The target is the Nus factor SuhB from Enterobacteriaceae.

Target sequence: MHPMLNIAVRAARKAGNLIAKHYETPDTVETSQKGSNDFVTNVDKAAEAIIIETIRKSYPQHTIITEESGEHAGEEQDVQWVIDPLDGTTNFVKRLPHFSVSIAVRIKGRTEVAVGLRSDA

Starting minibinder: MNLIFVYIPRPEDGEPEYLIYIDEDVYIEIYPTKDPNKKNVYVYKGGEPVAVFVAENVKPDYESFEKIVERAKKYLF

All structures here are modelled, and every effect on binding is a prediction rather than a measurement.

The first candidate is I4E+Y62D. In the binder's first strand, I4 rests against target V9, R13 and L117, while Y62 in its helix packs against and hydrogen-bonds to target R118. Predicted binding after these mutations is far weaker, so the starting design remains the incumbent. No reliable pose emerges. A charge on a largely nonpolar patch is a plausible cause, but this pair cannot separate the two mutations.

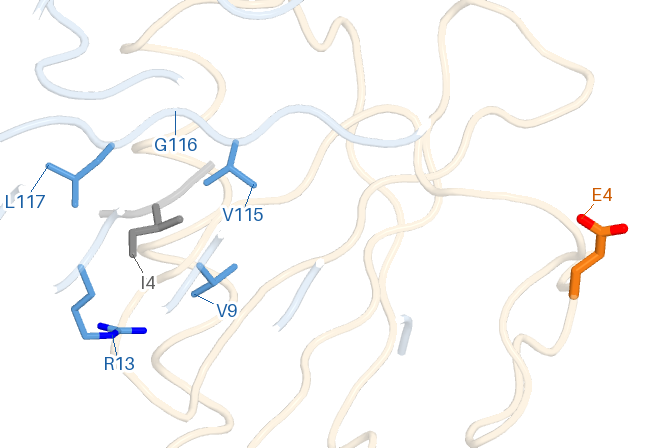
I4E overlaid on the earlier pose near target V9, R13 and L117, with the old side chain gray, the new one orange and target residues blue. These views use one predicted model apiece and draw its polar contacts as dashes; the discussion ignores those that don't recur across predictions.

Next is M1L+Y62P. Binder M1 only grazes target R118 and D120, and Y62 leans on R118. The binding outlook is likely neutral, and neither mutation is kept. L1 stays peripheral, P62 meets target P97, and binder F5 leaves target F92. Binder E66 gains a salt bridge to R118, which may offset the lost hydrogen bond.

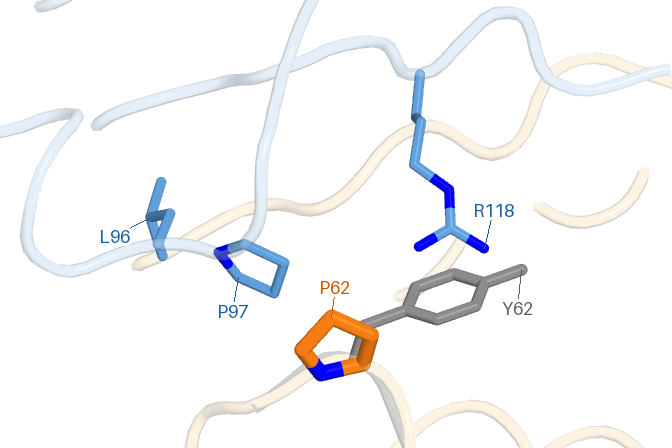
Y62P beside target L96, P97 and R118.

M1W+Y62F puts aromatic rings at the same two positions near target R118. Modelled binding holds about steady, so the incumbent stays. W1 hardly engages, F62 packs against R118 without a hydrogen bond, and some packing is lost elsewhere. The tyrosine hydroxyl appears dispensable.

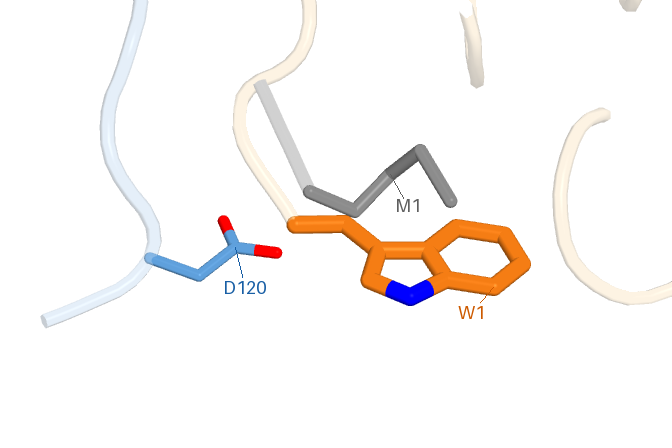
M1W near target D120.

K73R changes a binder helix residue with no consistent target contact. Its predicted effect on binding is positive, and it becomes the incumbent. R73 makes no lasting contact either. Elsewhere, binder I8 and L19 reach target L5 and binder R10 meets target R110, while binder Y7 and P9 lose packing. The contacts do not explain how the mutation helps.

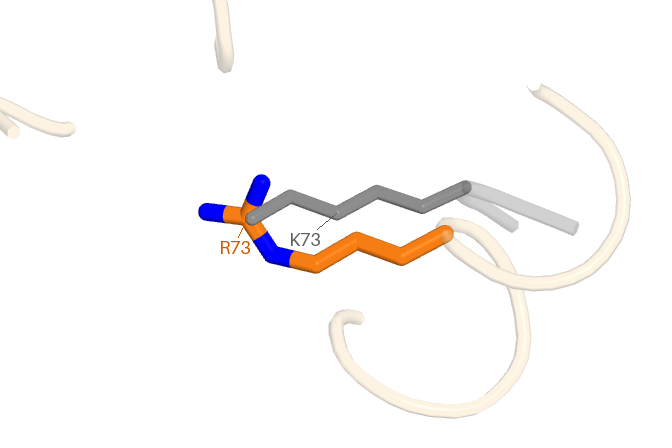
K73R, with no target residue close enough to draw.

In L3Y+Y62D, the outgoing L3 pairs its backbone with target R118, and Y62 touches target P97 and hydrogen-bonds to R118. The pair is expected to strengthen binding, and both mutations carry forward. Y3 keeps the backbone bond, while binder D62 and E66 form salt bridges to R118. Carboxylates suit that positive side chain, though Y3 may share the credit. Since D62 is acceptable here, suspicion in the first candidate falls on I4E.

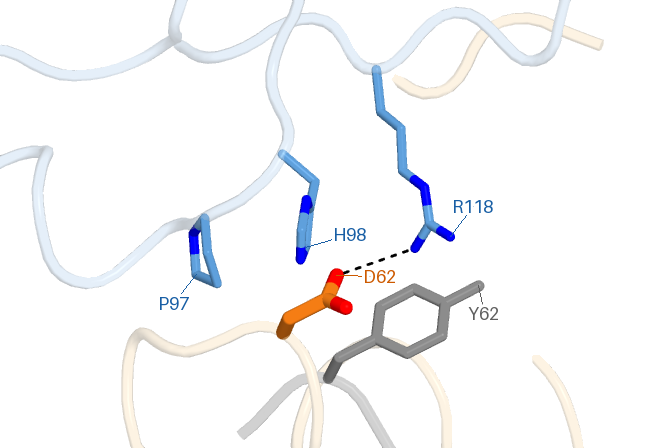
Y62D with target P97, H98 and R118.

Y7A+D61R replaces a strand residue that packs against target F92 and pairs with the backbone of target A114, plus a loop residue that skims target L96. Computed binding afterward is much weaker, and the pair is dropped. A7 retains only the backbone bond, R61 brushes target R118, and binder R10 loses its hold on target R110 and T111. Removing the ring may loosen this end of the strand, although the charge reversal could also hurt.

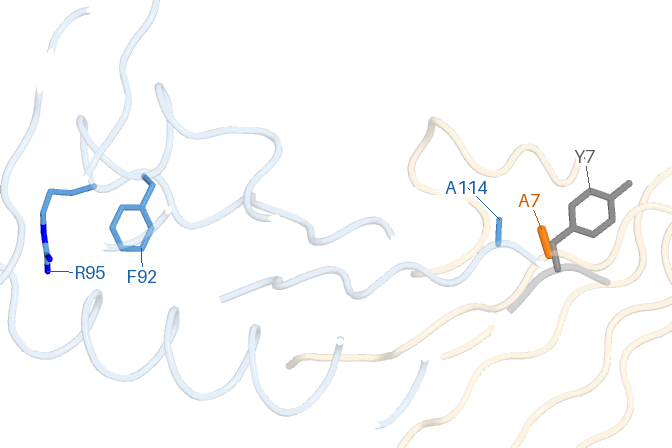
Y7A near target F92, R95 and A114.

Then comes F5W+E66D. Binder F5 lies against target F99 and R118 and bonds to the backbone of target G116, while E66 pairs with R118. The binding outlook is likely positive, making this the incumbent. W5 keeps the backbone bond and spreads over target A114, V115 and G116, and D66 preserves the salt bridge. Binder N2 and Y3 also gain contacts. Glycine's lack of a side chain probably leaves room for the broad indole, but neither mutation is tested alone.

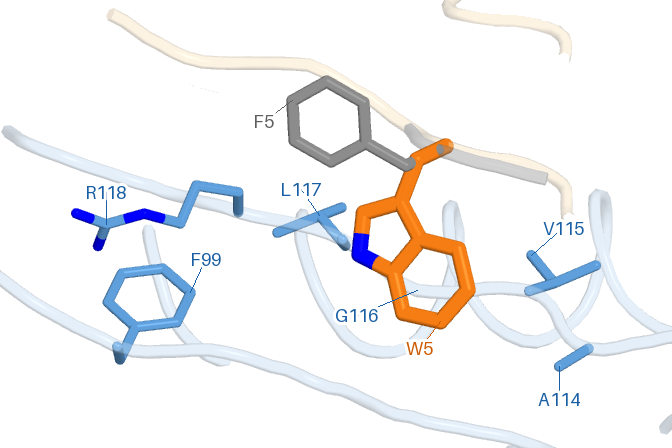
F5W with target F99 and A114 through R118.

I4N+P9A alters the isoleucine lying on target R13 and L117 and the loop proline against target T111 and E112. Predicted binding to the target is lower, so the incumbent stands. N4 touches only L117. A9 packs against E112 and gains a backbone bond to it, but binder R10 loses contacts with target R110 and T111. Either a polar residue at position 4 or a floppier loop could be responsible.

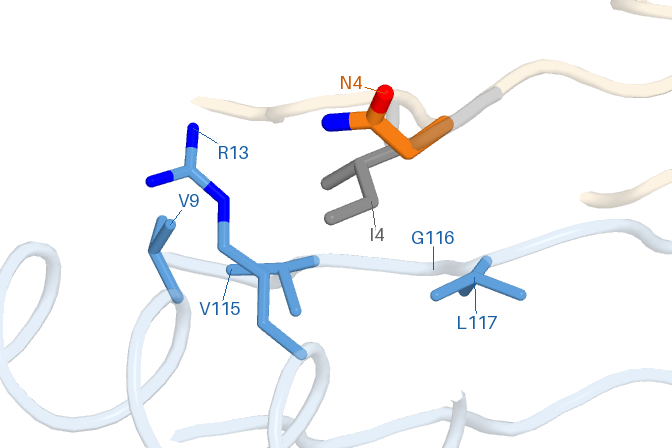
I4N among target V9, R13 and L117.

With Y21I+D66S, the residues replaced are Y21 in the binder's second strand, now without a stable target contact, and D66, salt-bridged to target R118. The computed effect on binding is roughly neutral, and the pair is not adopted. I21 stays uninvolved, S66 scarcely reaches R118, and binder Y7 gains packing on target A114. That salt bridge seems expendable, perhaps because binder D62 already supplies one.

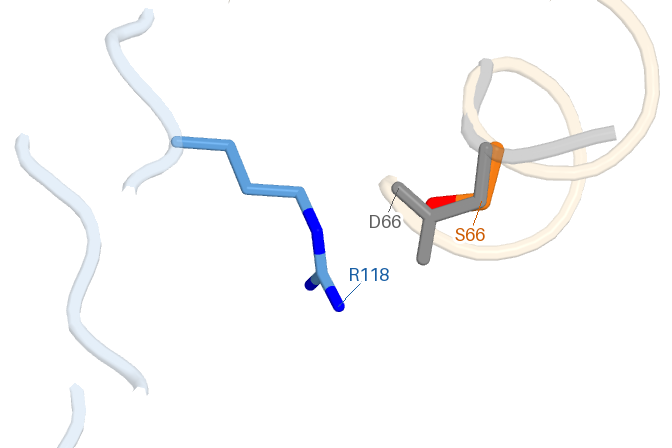
D66S next to target R118.

Y3E+Y21W changes the same uninvolved Y21 along with Y3, which packs against target R118 and pairs with its backbone. These mutations are predicted to weaken binding greatly and are discarded. E3 keeps those contacts and adds a salt bridge to R118, while W21 stays off the target. However, binder N2 loses its hydrogen bonds to target S119 and D120. The extra ion pair may not compensate for a disturbed strand end, or W21 may strain the binder's fold.

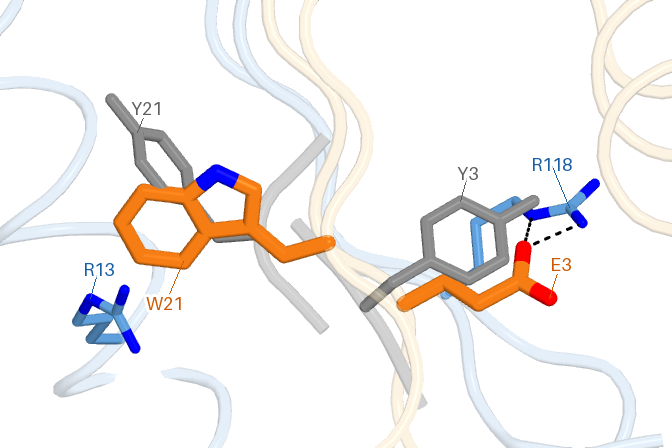
Y3E+Y21W with target R13 and R118.

Y3W+I8Y enlarges two first-strand residues, Y3 on target R118 and I8 on target H2. Modelled binding after the change is far weaker, leaving the incumbent in place. W3 keeps R118 and reaches target D120, and Y8 shifts to target V113. Binder N2 again loses its hydrogen bonds, and binder D62 approaches the like-charged target D87. The added bulk may displace the strand, with either mutation to blame.

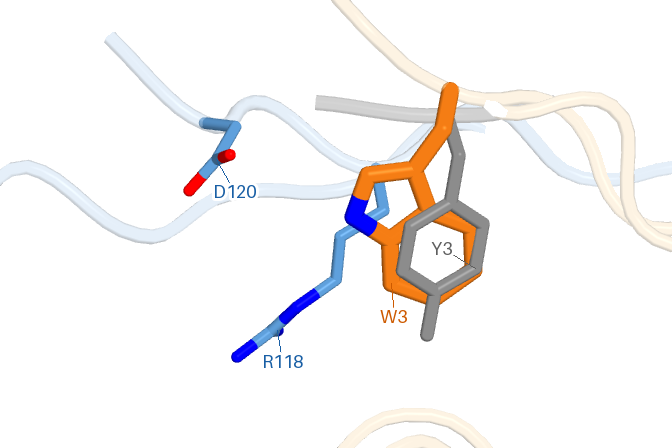
Y3W beside target R118 and D120.

For M1N+R10S, the old M1 shares a backbone bond with target D120. In the binder's loop, R10 packs against target R110 despite their like charges, bonds to the backbone of target T111 and salt-bridges target E112. The binding outlook is likely negative, and neither is retained. N1 makes only glancing contact, S10 has no stable partner, and binder N2 loses its bond to D120. Serine is probably too short to replace arginine, though both ends of the strand suffer.

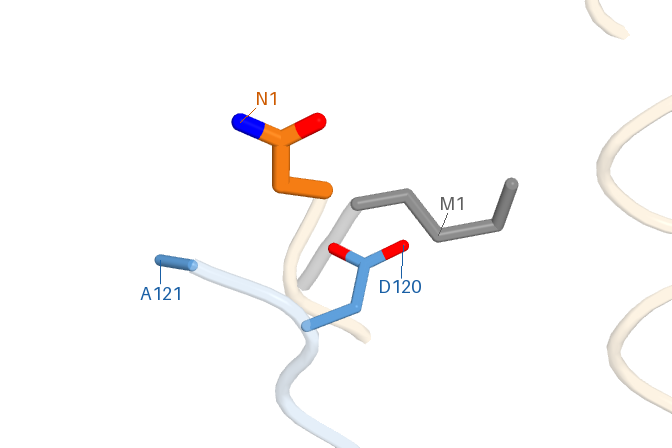
M1N near target D120 and A121.

M1S+N2M changes that same M1 and its neighbor N2, which hydrogen-bonds to target S119 and the D120 backbone. Expected binding to the target is higher, and this becomes the incumbent. S1 keeps the backbone pairing and adds a hydrogen bond to the D120 backbone. M2 settles against target G16, A20, L117 and S119. Its flexible, nonpolar side chain plausibly fills the space between the target's helix and strand, although serine may contribute too.

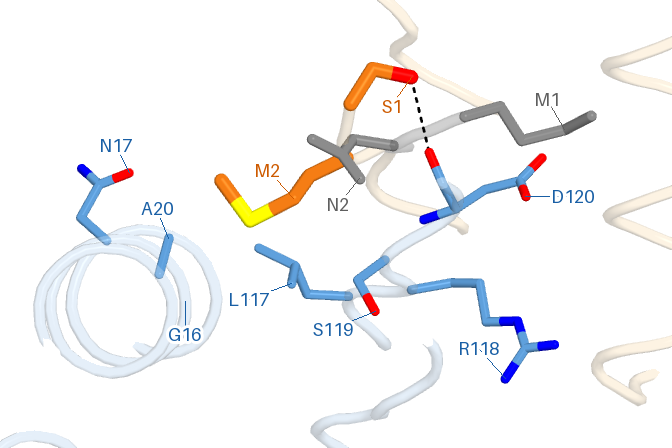
M1S+N2M with target G16, A20, L117, S119 and D120.

I4E now appears alone, replacing the side chain on target V9, R13 and L117. Its predicted effect on binding is strongly negative, so I4 stays. The complex has no dependable pose from which to read contacts. This candidate does isolate position 4, and suggests that a carboxylate cannot substitute for isoleucine's nonpolar packing.

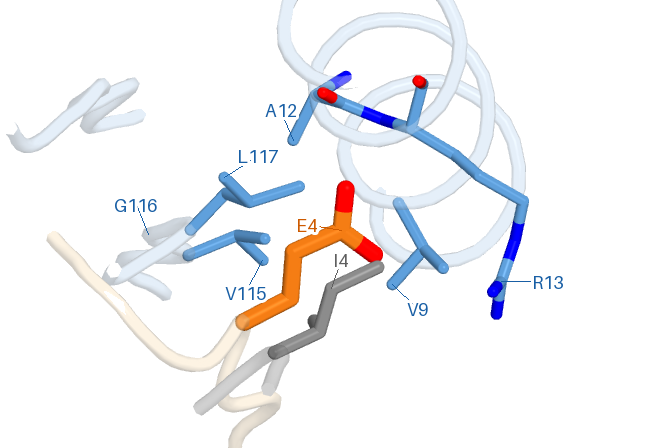
I4E overlaid on the earlier pose near target V9, A12, R13 and L117.

I4E+E48K combines that mutation with a charge reversal in the binder's fifth strand, where E48 has no regular target contact. The pair is computed to weaken binding sharply and is rejected. E4 salt-bridges target R13 and touches L117 but loses V9, while binder M2 leaves target A20. K48 remains unengaged. The salt bridge probably fails to repay the cost of stripping water from glutamate.

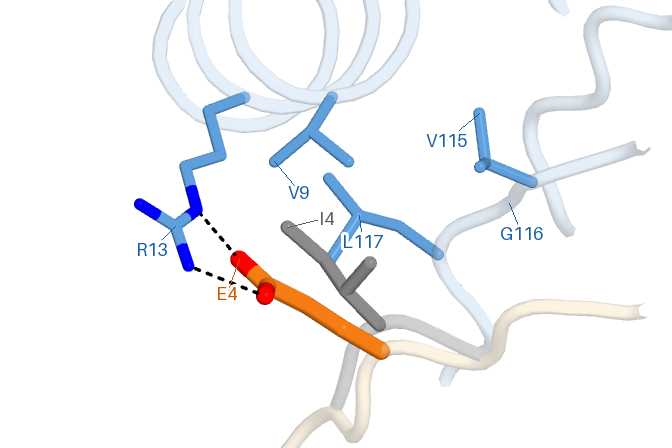
I4E with target V9, R13 and L117.

I4E+R71E instead pairs it with a reversal at binder helix residue R71, which also lacks a consistent target partner. Predicted binding afterward is weaker, and the incumbent holds. E4 again pairs with target R13 and loses V9, and E71 stays off the target. The drop is smaller than with the other I4E candidates, for reasons the contacts do not reveal.

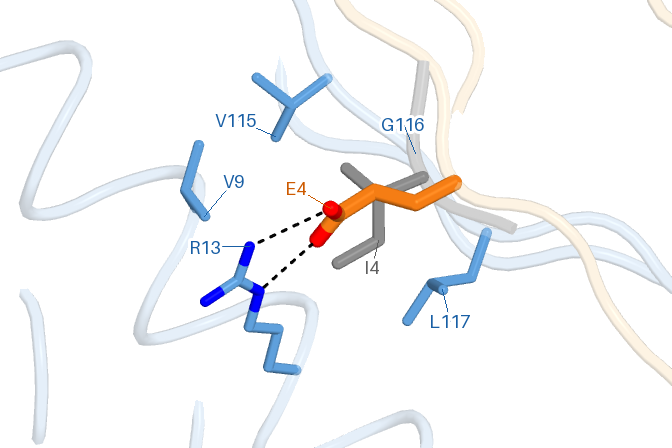
I4E beside target V9, R13, V115 and L117.

The best design overall carries M1S+N2M+L3Y+F5W+Y62D+E66D+K73R. It is predicted to bind far better than the start, with a confidently modelled interface.

Final sequence: SMYIWVYIPRPEDGEPEYLIYIDEDVYIEIYPTKDPNKKNVYVYKGGEPVAVFVAENVKPDDESFDKIVERARKYLF

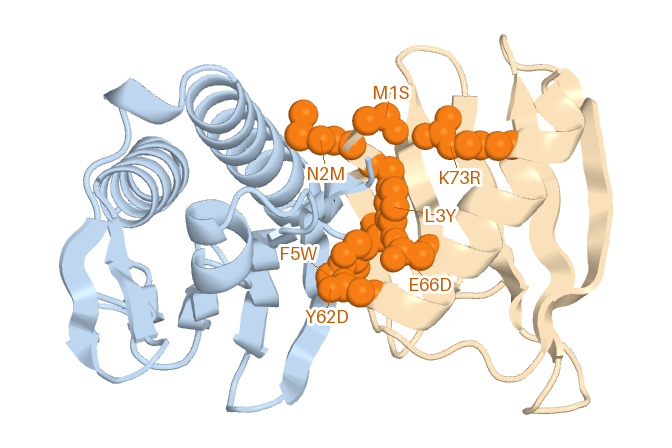
The final complex, with the target pale blue, the binder pale orange and side chains that differ from the start as orange spheres.

The predictions favor a binder strand whose positions 1, 3, 5 and 7 pair with the backbone of target D120, R118, G116 and A114. The clearest side-chain preference is for nonpolar isoleucine at position 4, against target V9, R13 and L117. Paired mutations, which are less conclusive, support serine at 1 with methionine at 2, tyrosine at 3 and 7, tryptophan at 5, and keeping binder I8, P9 and R10. In the binder's helix, they favor an acidic residue at 62 facing target R118, while another at 66 appears optional.

The predictions argue against glutamate at position 4, even when it pairs with target R13, and less firmly against asparagine there. They also disfavor the combinations that put glutamate or tryptophan at 3 or shorten binder Y7 or R10.